Designing a Minibinder Against a PadR Family Regulator

The target is a PadR family transcriptional regulator from Bacillota.

Target sequence: MYKNERNRQFPSKLSTTSFVKLYILHLLTEKSYYGNEIIDEIKSRLNNKWEPSPGMIYPLLRELEDNNYIHGWWQEPDKRSIRHYKITDIGYEHYKKIKLLYHSSLEDSLTIIKNTLKDIYKSK

Starting binder sequence: MQELIRELEITAAFIELMQEEVANDRKSVRRLRRQGKIRYAADWEGYLAEAQNELRNDQAEYRDIYAELMEAMAQ

Predicted structure:
Amino acid sequence: MYKNERNRQFPSKLSTTSFVKLYILHLLTEKSYYGNEIIDEIKSRLNNKWEPSPGMIYPLLRELEDNNYIHGWWQEPDKRSIRHYKITDIGYEHYKKIKLLYHSSLEDSLTIIKNTLKDIYKSK
Amino acid sequence: MQELIRELEITAAFIELMQEEVANDRKSVRRLRRQGKIRYAADWEGYLAEAQNELRNDQAEYRDIYAELMEAMAQ
Repeated sequence: MYKNERNRQFPSKLSTTSFVKLYILHLLTEKSYYGNEIIDEIKSRLNNKWEPSPGMIYPLLRELEDNNYIHGWWQEPDKRSIRHYKITDIGYEHYKKIKLLYHSSLEDSLTIIKNTLKDIYKSK
Repeated sequence: MQELIRELEITAAFIELMQEEVANDRKSVRRLRRQGKIRYAADWEGYLAEAQNELRNDQAEYRDIYAELMEAMAQ
């Protein structure tokens, strides 16, 4: 059948803040985290290629909390009130929606990048 | 024709998502400025611009899909 022939975005369609929010929610489906741990975990999951700054992550955590997608609390007072987070039921439903929405566009972007690397940079 | 209708629905979902993201990014810029965090606010103006650009691209894609659907329906 017809393939999409229109002016497609190239490379990924995700804005940086949308990407980071998706990853925050993903991590919080696995367990609760402190805010600073989320930065380190994202960096590790991305093989140290990129990480959000504190100036990006904390406003995003605030936004997710304000929308009731995550719940934060002060778990250990000895850490200068370092805030802990977990995903809510509403947040999990939102996560599933955005995960599904972004899946195919991310795979298309990956294919474009892989084929470009193979074609231009293959040894032979 | 069914493929075009599905593509239009998906693109509309992206537009709604990105409209919400732009609104949230504007709120973050305003909050950071009120707190006197001028450097962070400047970074967030860049994030806002990125989201606005993605929204414009999604809206353009929607118009292109819609035009293609209208052409297909005229056949």

Every structure and every change in binding described here is a computed prediction rather than an observation.

1. What would you expect E61D, in the binder's second helix, to do to the strength of binding? Prediction: Probably nothing. Binder E61 forms salt bridges with target R8 and K13. The shorter aspartate keeps the bridge to K13 and loses R8, while binder E54 gains a hydrogen bond to the backbone of target S15. The link to R8 seems dispensable, and the starting sequence remains the working design.

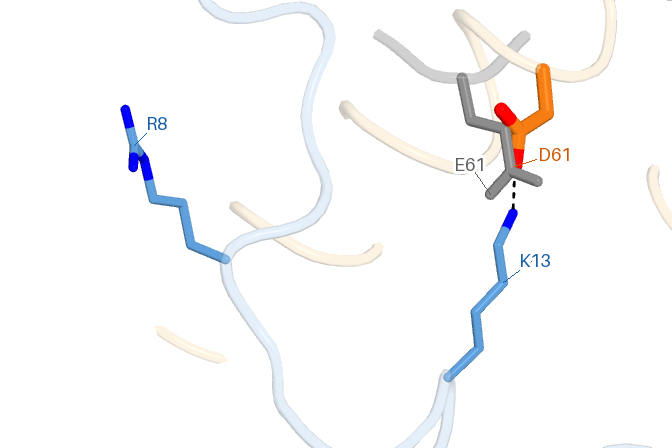
E61D beside target R8 and K13, with the old side chain in gray, the new one in orange and target residues in blue. The close-ups each come from a single predicted structure, whose polar contacts are dashed; only those that persist from model to model count as bonds in the text.

2. Does a candidate with E3W and A13L, both in the first helix, hold on to the target more tightly? Prediction: Seemingly not; its grip stays similar. Binder position 3 makes no lasting contact as either glutamate or tryptophan, and leucine at 13 rests against target L101 just as alanine does. The extra hydrophobic bulk finds no new partner, and neither substitution is kept.

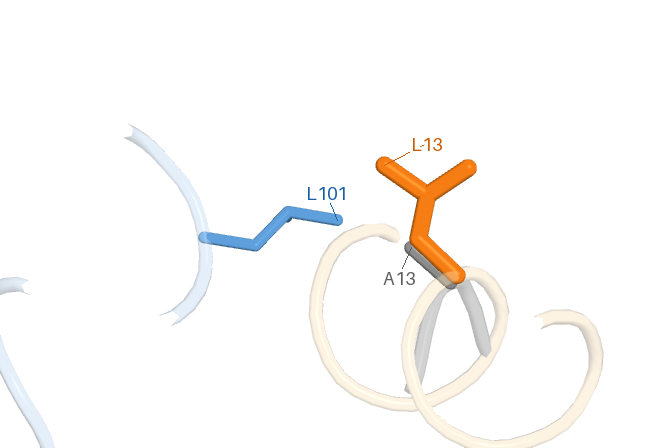
A13L beside target L101.

3. Would L17S in the first helix, together with E54I in the second, help or hurt the interaction? Prediction: Help, and greatly. Binder L17 lies against target I98 and Y102, whereas serine makes a hydrogen bond to Y102. At binder position 54, a glutamate touching target K13 gives way to an isoleucine touching target S15. The gain could come from the new polar bond, the nonpolar side chain at 54, or both. The pair enters the working design.

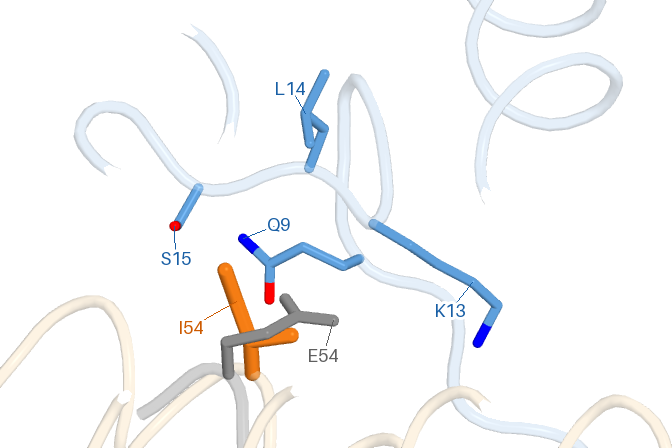
E54I among target Q9, K13, L14 and S15.

4. If a candidate with R31M and I65L were made, would it lose grip on the target? Prediction: Yes, its grip would loosen. Binder R31, in the first helix, sits near the like charge of target R62 but forms a salt bridge with target D66. Methionine touches target P59 and R62 and cannot make that bridge. Binder position 65 contacts target R6 either way, so the lost bridge is the likelier cause. Neither substitution is kept.

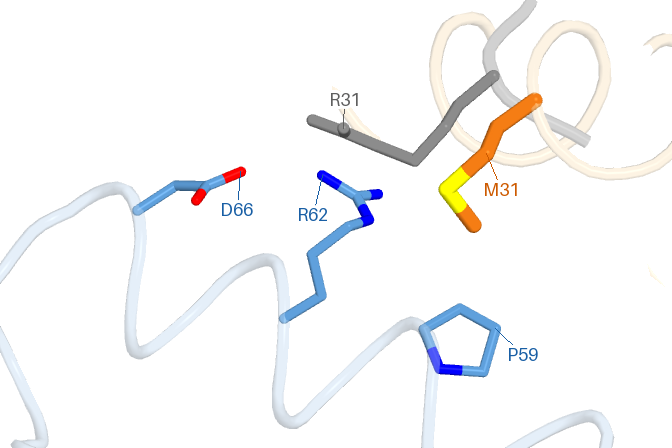
R31M with target P59, R62 and D66.

5. Do L4W and F14D, in the first helix, render the binder less effective at binding? Prediction: Yes, far less effective. The candidate cannot be placed reliably on the target, so its contacts are unknown. In the working design, L4 has no lasting partner, while F14 nestles against target K13, L101 and Y102. Trading that ring for a small, charged group plausibly removes a hydrophobic anchor. The working design stands.

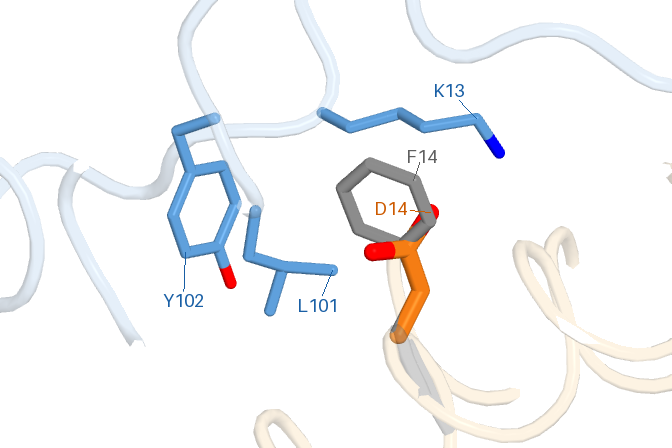
F14D superimposed on the working design's pose, with target K13, L101 and Y102.

6. Are the first-helix charge reversals E21K and R31E tolerated without loss of affinity? Prediction: No, much affinity is lost. No dependable bound arrangement emerges. Binder E21 normally hydrogen-bonds to target S15, T17 and S18, and lysine cannot accept hydrogen bonds as a carboxylate does. Glutamate at binder position 31 would face target D66 with a like charge in place of a salt bridge. Either could do harm, and both are discarded.

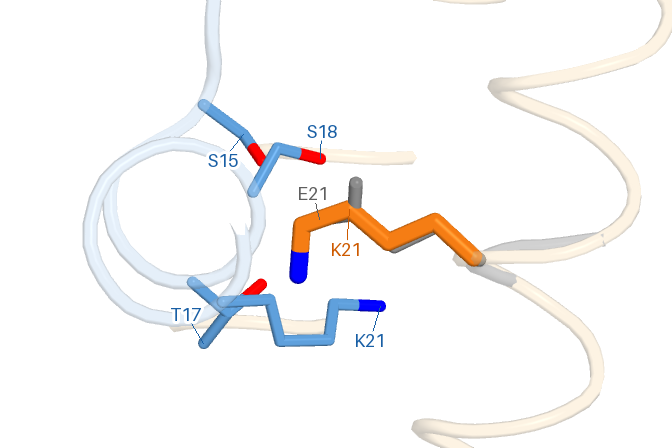
E21K superimposed on the working design's pose, with target S15, T17, S18 and K21.

7. What, if anything, would you expect F14Y to do to the strength of binding? Prediction: Probably nothing. Tyrosine preserves the ring's contacts with target K13, L101 and Y102 and adds a hydrogen bond to the backbone of L101. That bond may only repay the cost of taking the hydroxyl out of water. The working design keeps F14.

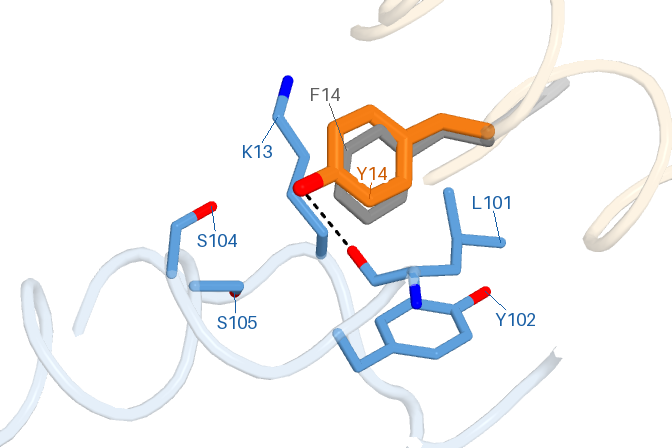
F14Y among target K13, L101, Y102, S104 and S105.

8. Does a candidate with F14D and D64Y hold on to the target more tightly? Prediction: Seemingly not; its grip loosens drastically. Binder D64, in the second helix, touches target R6, but where the tyrosine would go is unknown because the modelled complex is too uncertain. F14D has now fared badly with different companions, which points to the loss of the ring beside target L101 and Y102 as the shared cause. Neither substitution is carried forward.

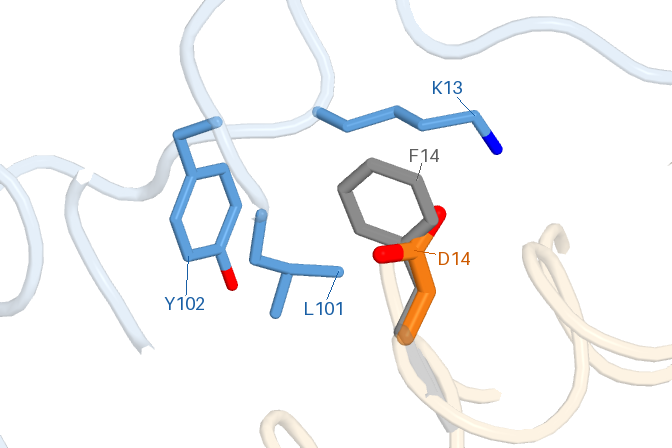
F14D overlaid on the working design's pose, beside target K13, L101 and Y102.

9. Would N24E with I54D help or hurt the interaction? Prediction: Hurt, and badly. Binder N24, in the first helix, hydrogen-bonds to target E63. Glutamate reaches target N67 but brings a negative charge close to E63. Aspartate at binder position 54 replaces nonpolar contact with target S15 by a bond to its backbone, and binder D58 loses its salt bridge to target K13. Repulsion and lost contacts may outweigh the new hydrogen bonds. The pair is dropped.

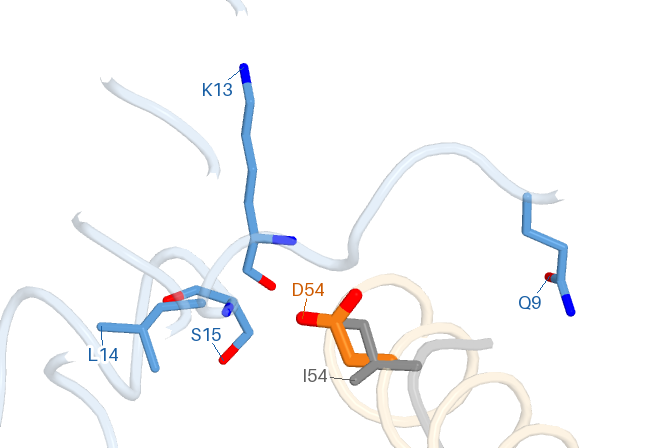
I54D among target Q9, K13, L14 and S15.

10. If the E7L candidate were made, would it lose grip on the target? Prediction: Yes, its grip would loosen. Binder E7, early in the first helix, forms a salt bridge with target R6. Leucine has no charge to offer the arginine and finds no stable contact of its own, which probably accounts for the loss. E7 stays in the working design.

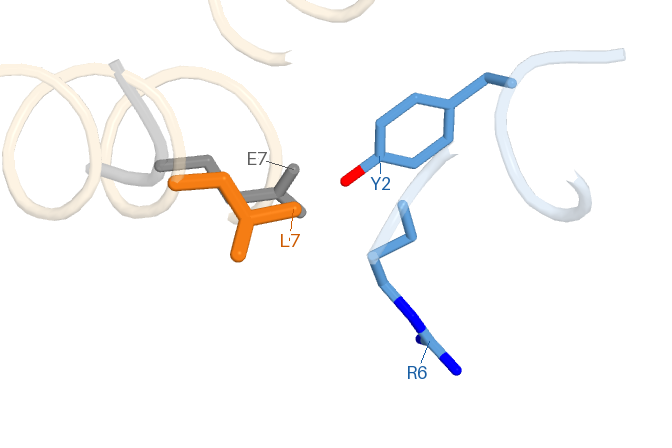
E7L with target Y2 and R6.

11. Do E50Y and N53D, in the second helix, make the binder less effective at binding? Prediction: Yes, less effective. Binder E50 hydrogen-bonds to the side chain and backbone of target T16. Tyrosine still leans on target S15 but gives up those bonds. Binder N53 only grazes target Q9, and aspartate there has no regular partner, so the lost bonds to T16 seem the better explanation. Both substitutions are set aside.

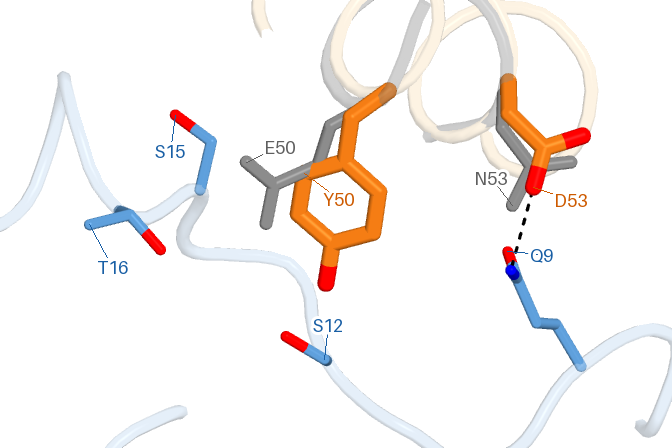
E50Y and N53D with target Q9, S12, S15 and T16.

12. Is D25H, in the first helix, tolerated without loss of affinity? Prediction: Yes, and affinity even improves. Binder D25 holds a negative charge close to target E63. Histidine instead hydrogen-bonds to target E63 and T17 and rests against T17, apparently turning a repulsion into an attraction. Nearby, binder S28 gains a bond to target E63, and binder E20 engages target N67 and Y69. D25H joins the working design.

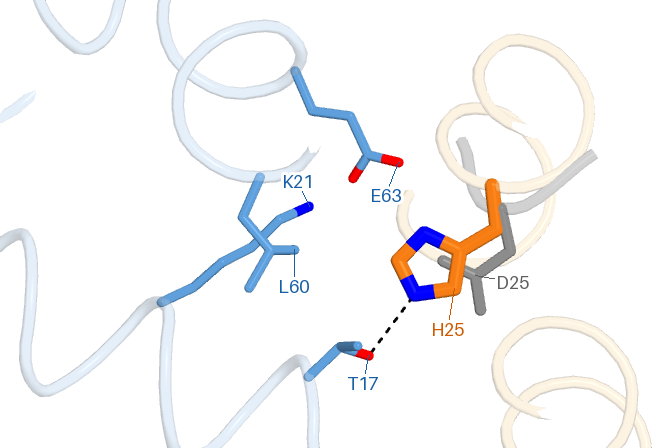
D25H among target T17, K21, L60 and E63.

13. What would you expect E21I to do to the strength of binding? Prediction: Probably weaken it severely. In the working design, E21 hydrogen-bonds to target T17 and S18 and forms a salt bridge with target K21. Isoleucine can do none of this, and the candidate has no trustworthy placement on the target. This polar network seems worth far more than relief from the nearby negative charge of target E63. Binder E21 is retained.

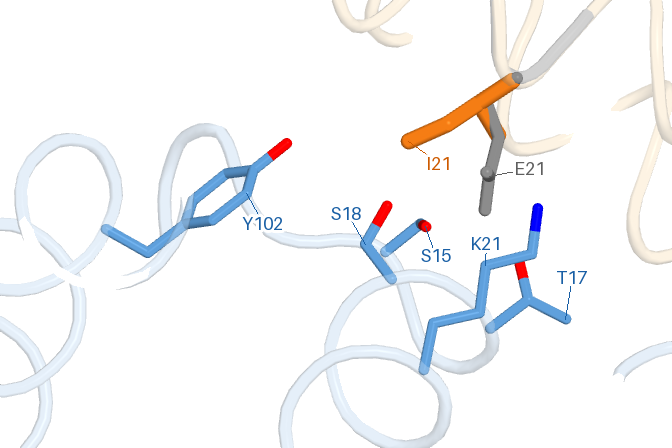
E21I superimposed on the working design's pose, with target S15, T17, S18, K21 and Y102.

14. Does a candidate with N24R and S28R hold on to the target more tightly? Prediction: Seemingly not; its grip loosens greatly. Binder R24 adds a salt bridge to the existing contact with target E63, but also approaches the positive charge of target K21. Binder R28 touches target P59 and forfeits serine's hydrogen bond to E63, while binder E20 loses target N67 and Y69. The long, charged side chains may disrupt this polar patch. Neither is adopted.

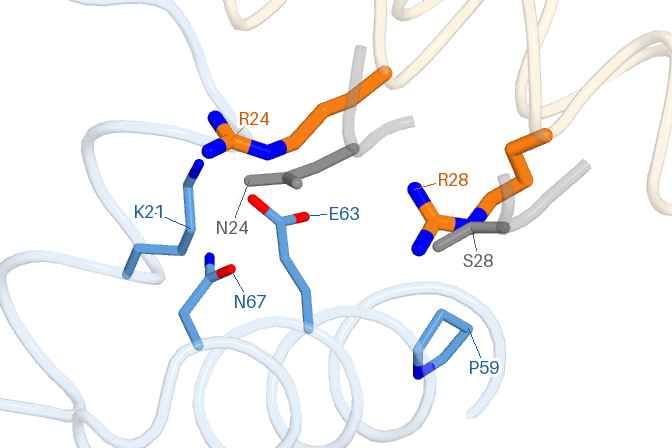
N24R and S28R with target K21, P59, E63 and N67.

15. Would E20V together with D64Y help or hurt the interaction? Prediction: Hurt. Valine at binder position 20 loses glutamate's hydrogen bonds to target N67 and Y69. Binder D64 now has a salt bridge to target R8, which tyrosine exchanges for contact with target E5 and R6. Both substitutions sacrifice polar pairings, so either could be responsible. The working design is unchanged.

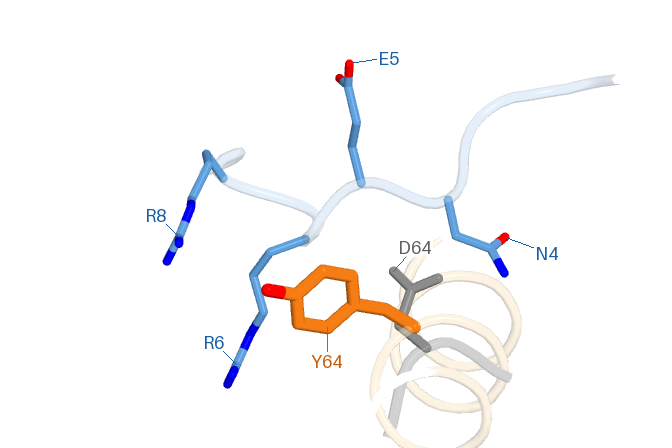
D64Y with target N4, E5, R6 and R8.

16. If a candidate with E7Y and E71D were made, would it lose grip on the target? Prediction: No, its grip stays about the same. Binder E71, late in the second helix, merely brushes target M1, and neither new side chain holds a contact. The salt bridge from binder E7 to target R6 disappears, as it does with E7L, and the contacts do not explain why this candidate escapes a similar cost. The pair is not taken up.

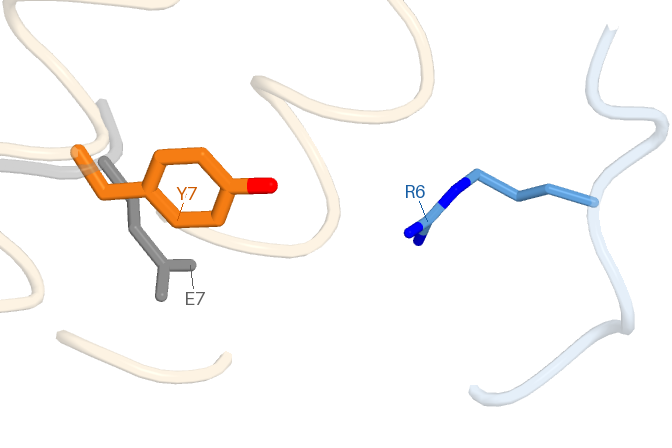
E7Y beside target R6.

17. Do F14Y and W44F render the binder less effective at binding? Prediction: No, more effective. Binder Y14 again bonds to the backbone of target L101. In the second helix, F44 keeps tryptophan's contacts with target M56, P59 and L60 but gives up T17, E63 and a bond to the G55 backbone. Since F14Y alone changes little in candidate 7, the smaller ring may suit this hydrophobic patch better, though W44F is not tested by itself. Both enter the working design.

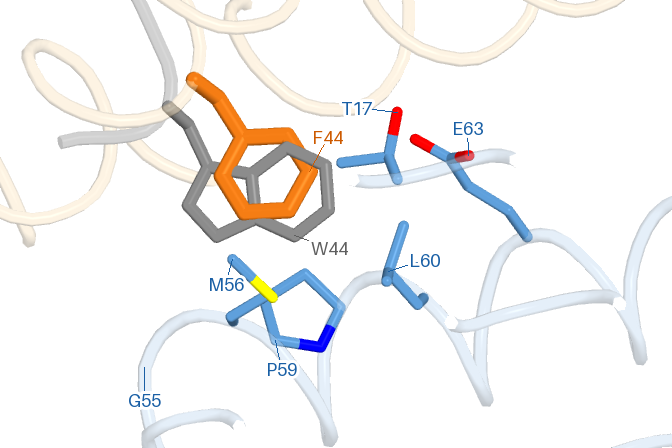
W44F among target T17, G55, M56, P59, L60 and E63.

18. Are S17L and Y47S tolerated without loss of affinity? Prediction: No, affinity is lost. Restoring leucine at binder position 17 brings contact with target I98, L101 and Y102 but removes the hydrogen bond to Y102. In the second helix, binder Y47 lies against target T17 and M56, which serine scarcely reaches. The missing bond, the missing ring or both may be responsible, and neither substitution is kept.

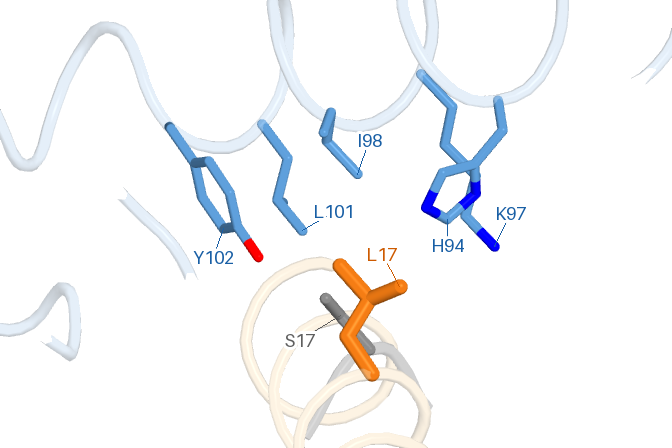
S17L with target H94, K97, I98, L101 and Y102.

The best design overall is candidate 17. It carries F14Y, L17S, D25H, W44F and E54I, and is predicted to bind far better than the starting design.

Final binder sequence: MQELIRELEITAAYIESMQEEVANHRKSVRRLRRQGKIRYAADFEGYLAEAQNILRNDQAEYRDIYAELMEAMAQ

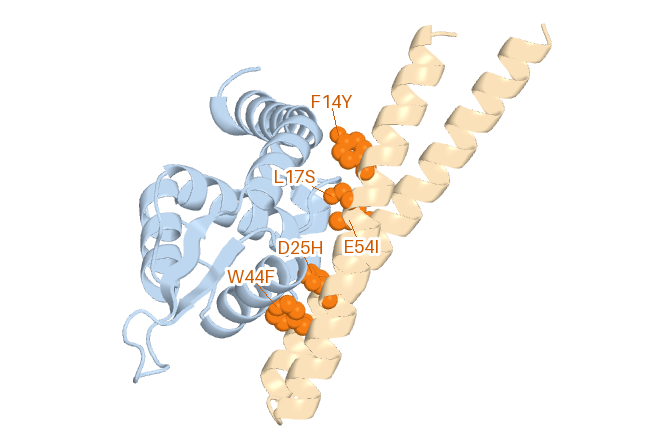
The whole final complex, with the target in pale blue, the binder in pale orange and the side chains that differ from the start as orange spheres.

What, then, does this target want from a binder? The predictions favor aromatic side chains on its hydrophobic patches. Phenylalanine or tyrosine at binder position 14 covers target L101 and Y102, binder F44 meets target M56, P59 and L60, and binder Y47 meets target T17 and M56. They also favor a small hydrogen-bonding serine at binder position 17 combined with a nonpolar isoleucine at 54, although the separate contributions are unresolved.

Around those patches, the predictions favor closely matched polar groups. Binder E21 answers target S18 and K21, while binder H25 and S28 offer hydrogen bonds to target E63, with a neutral N24 alongside. Binder E20 pairs with target Y69, binder R31 with target D66 and binder E50 with target T16. Acidic residues at binder positions 58 and 61 face target K13.

The changes to avoid are those found in the candidates with the weakest predicted binding, though most come in pairs: aspartate at binder position 14, loss of glutamate at 21, acids at 24 and 54 together, and arginines at 24 and 28 together. An added hydrogen bond or extra bulk does not by itself improve predicted binding. The clearest gain from a single substitution comes from replacing a like charge beside target E63 with a side chain that can bond to it.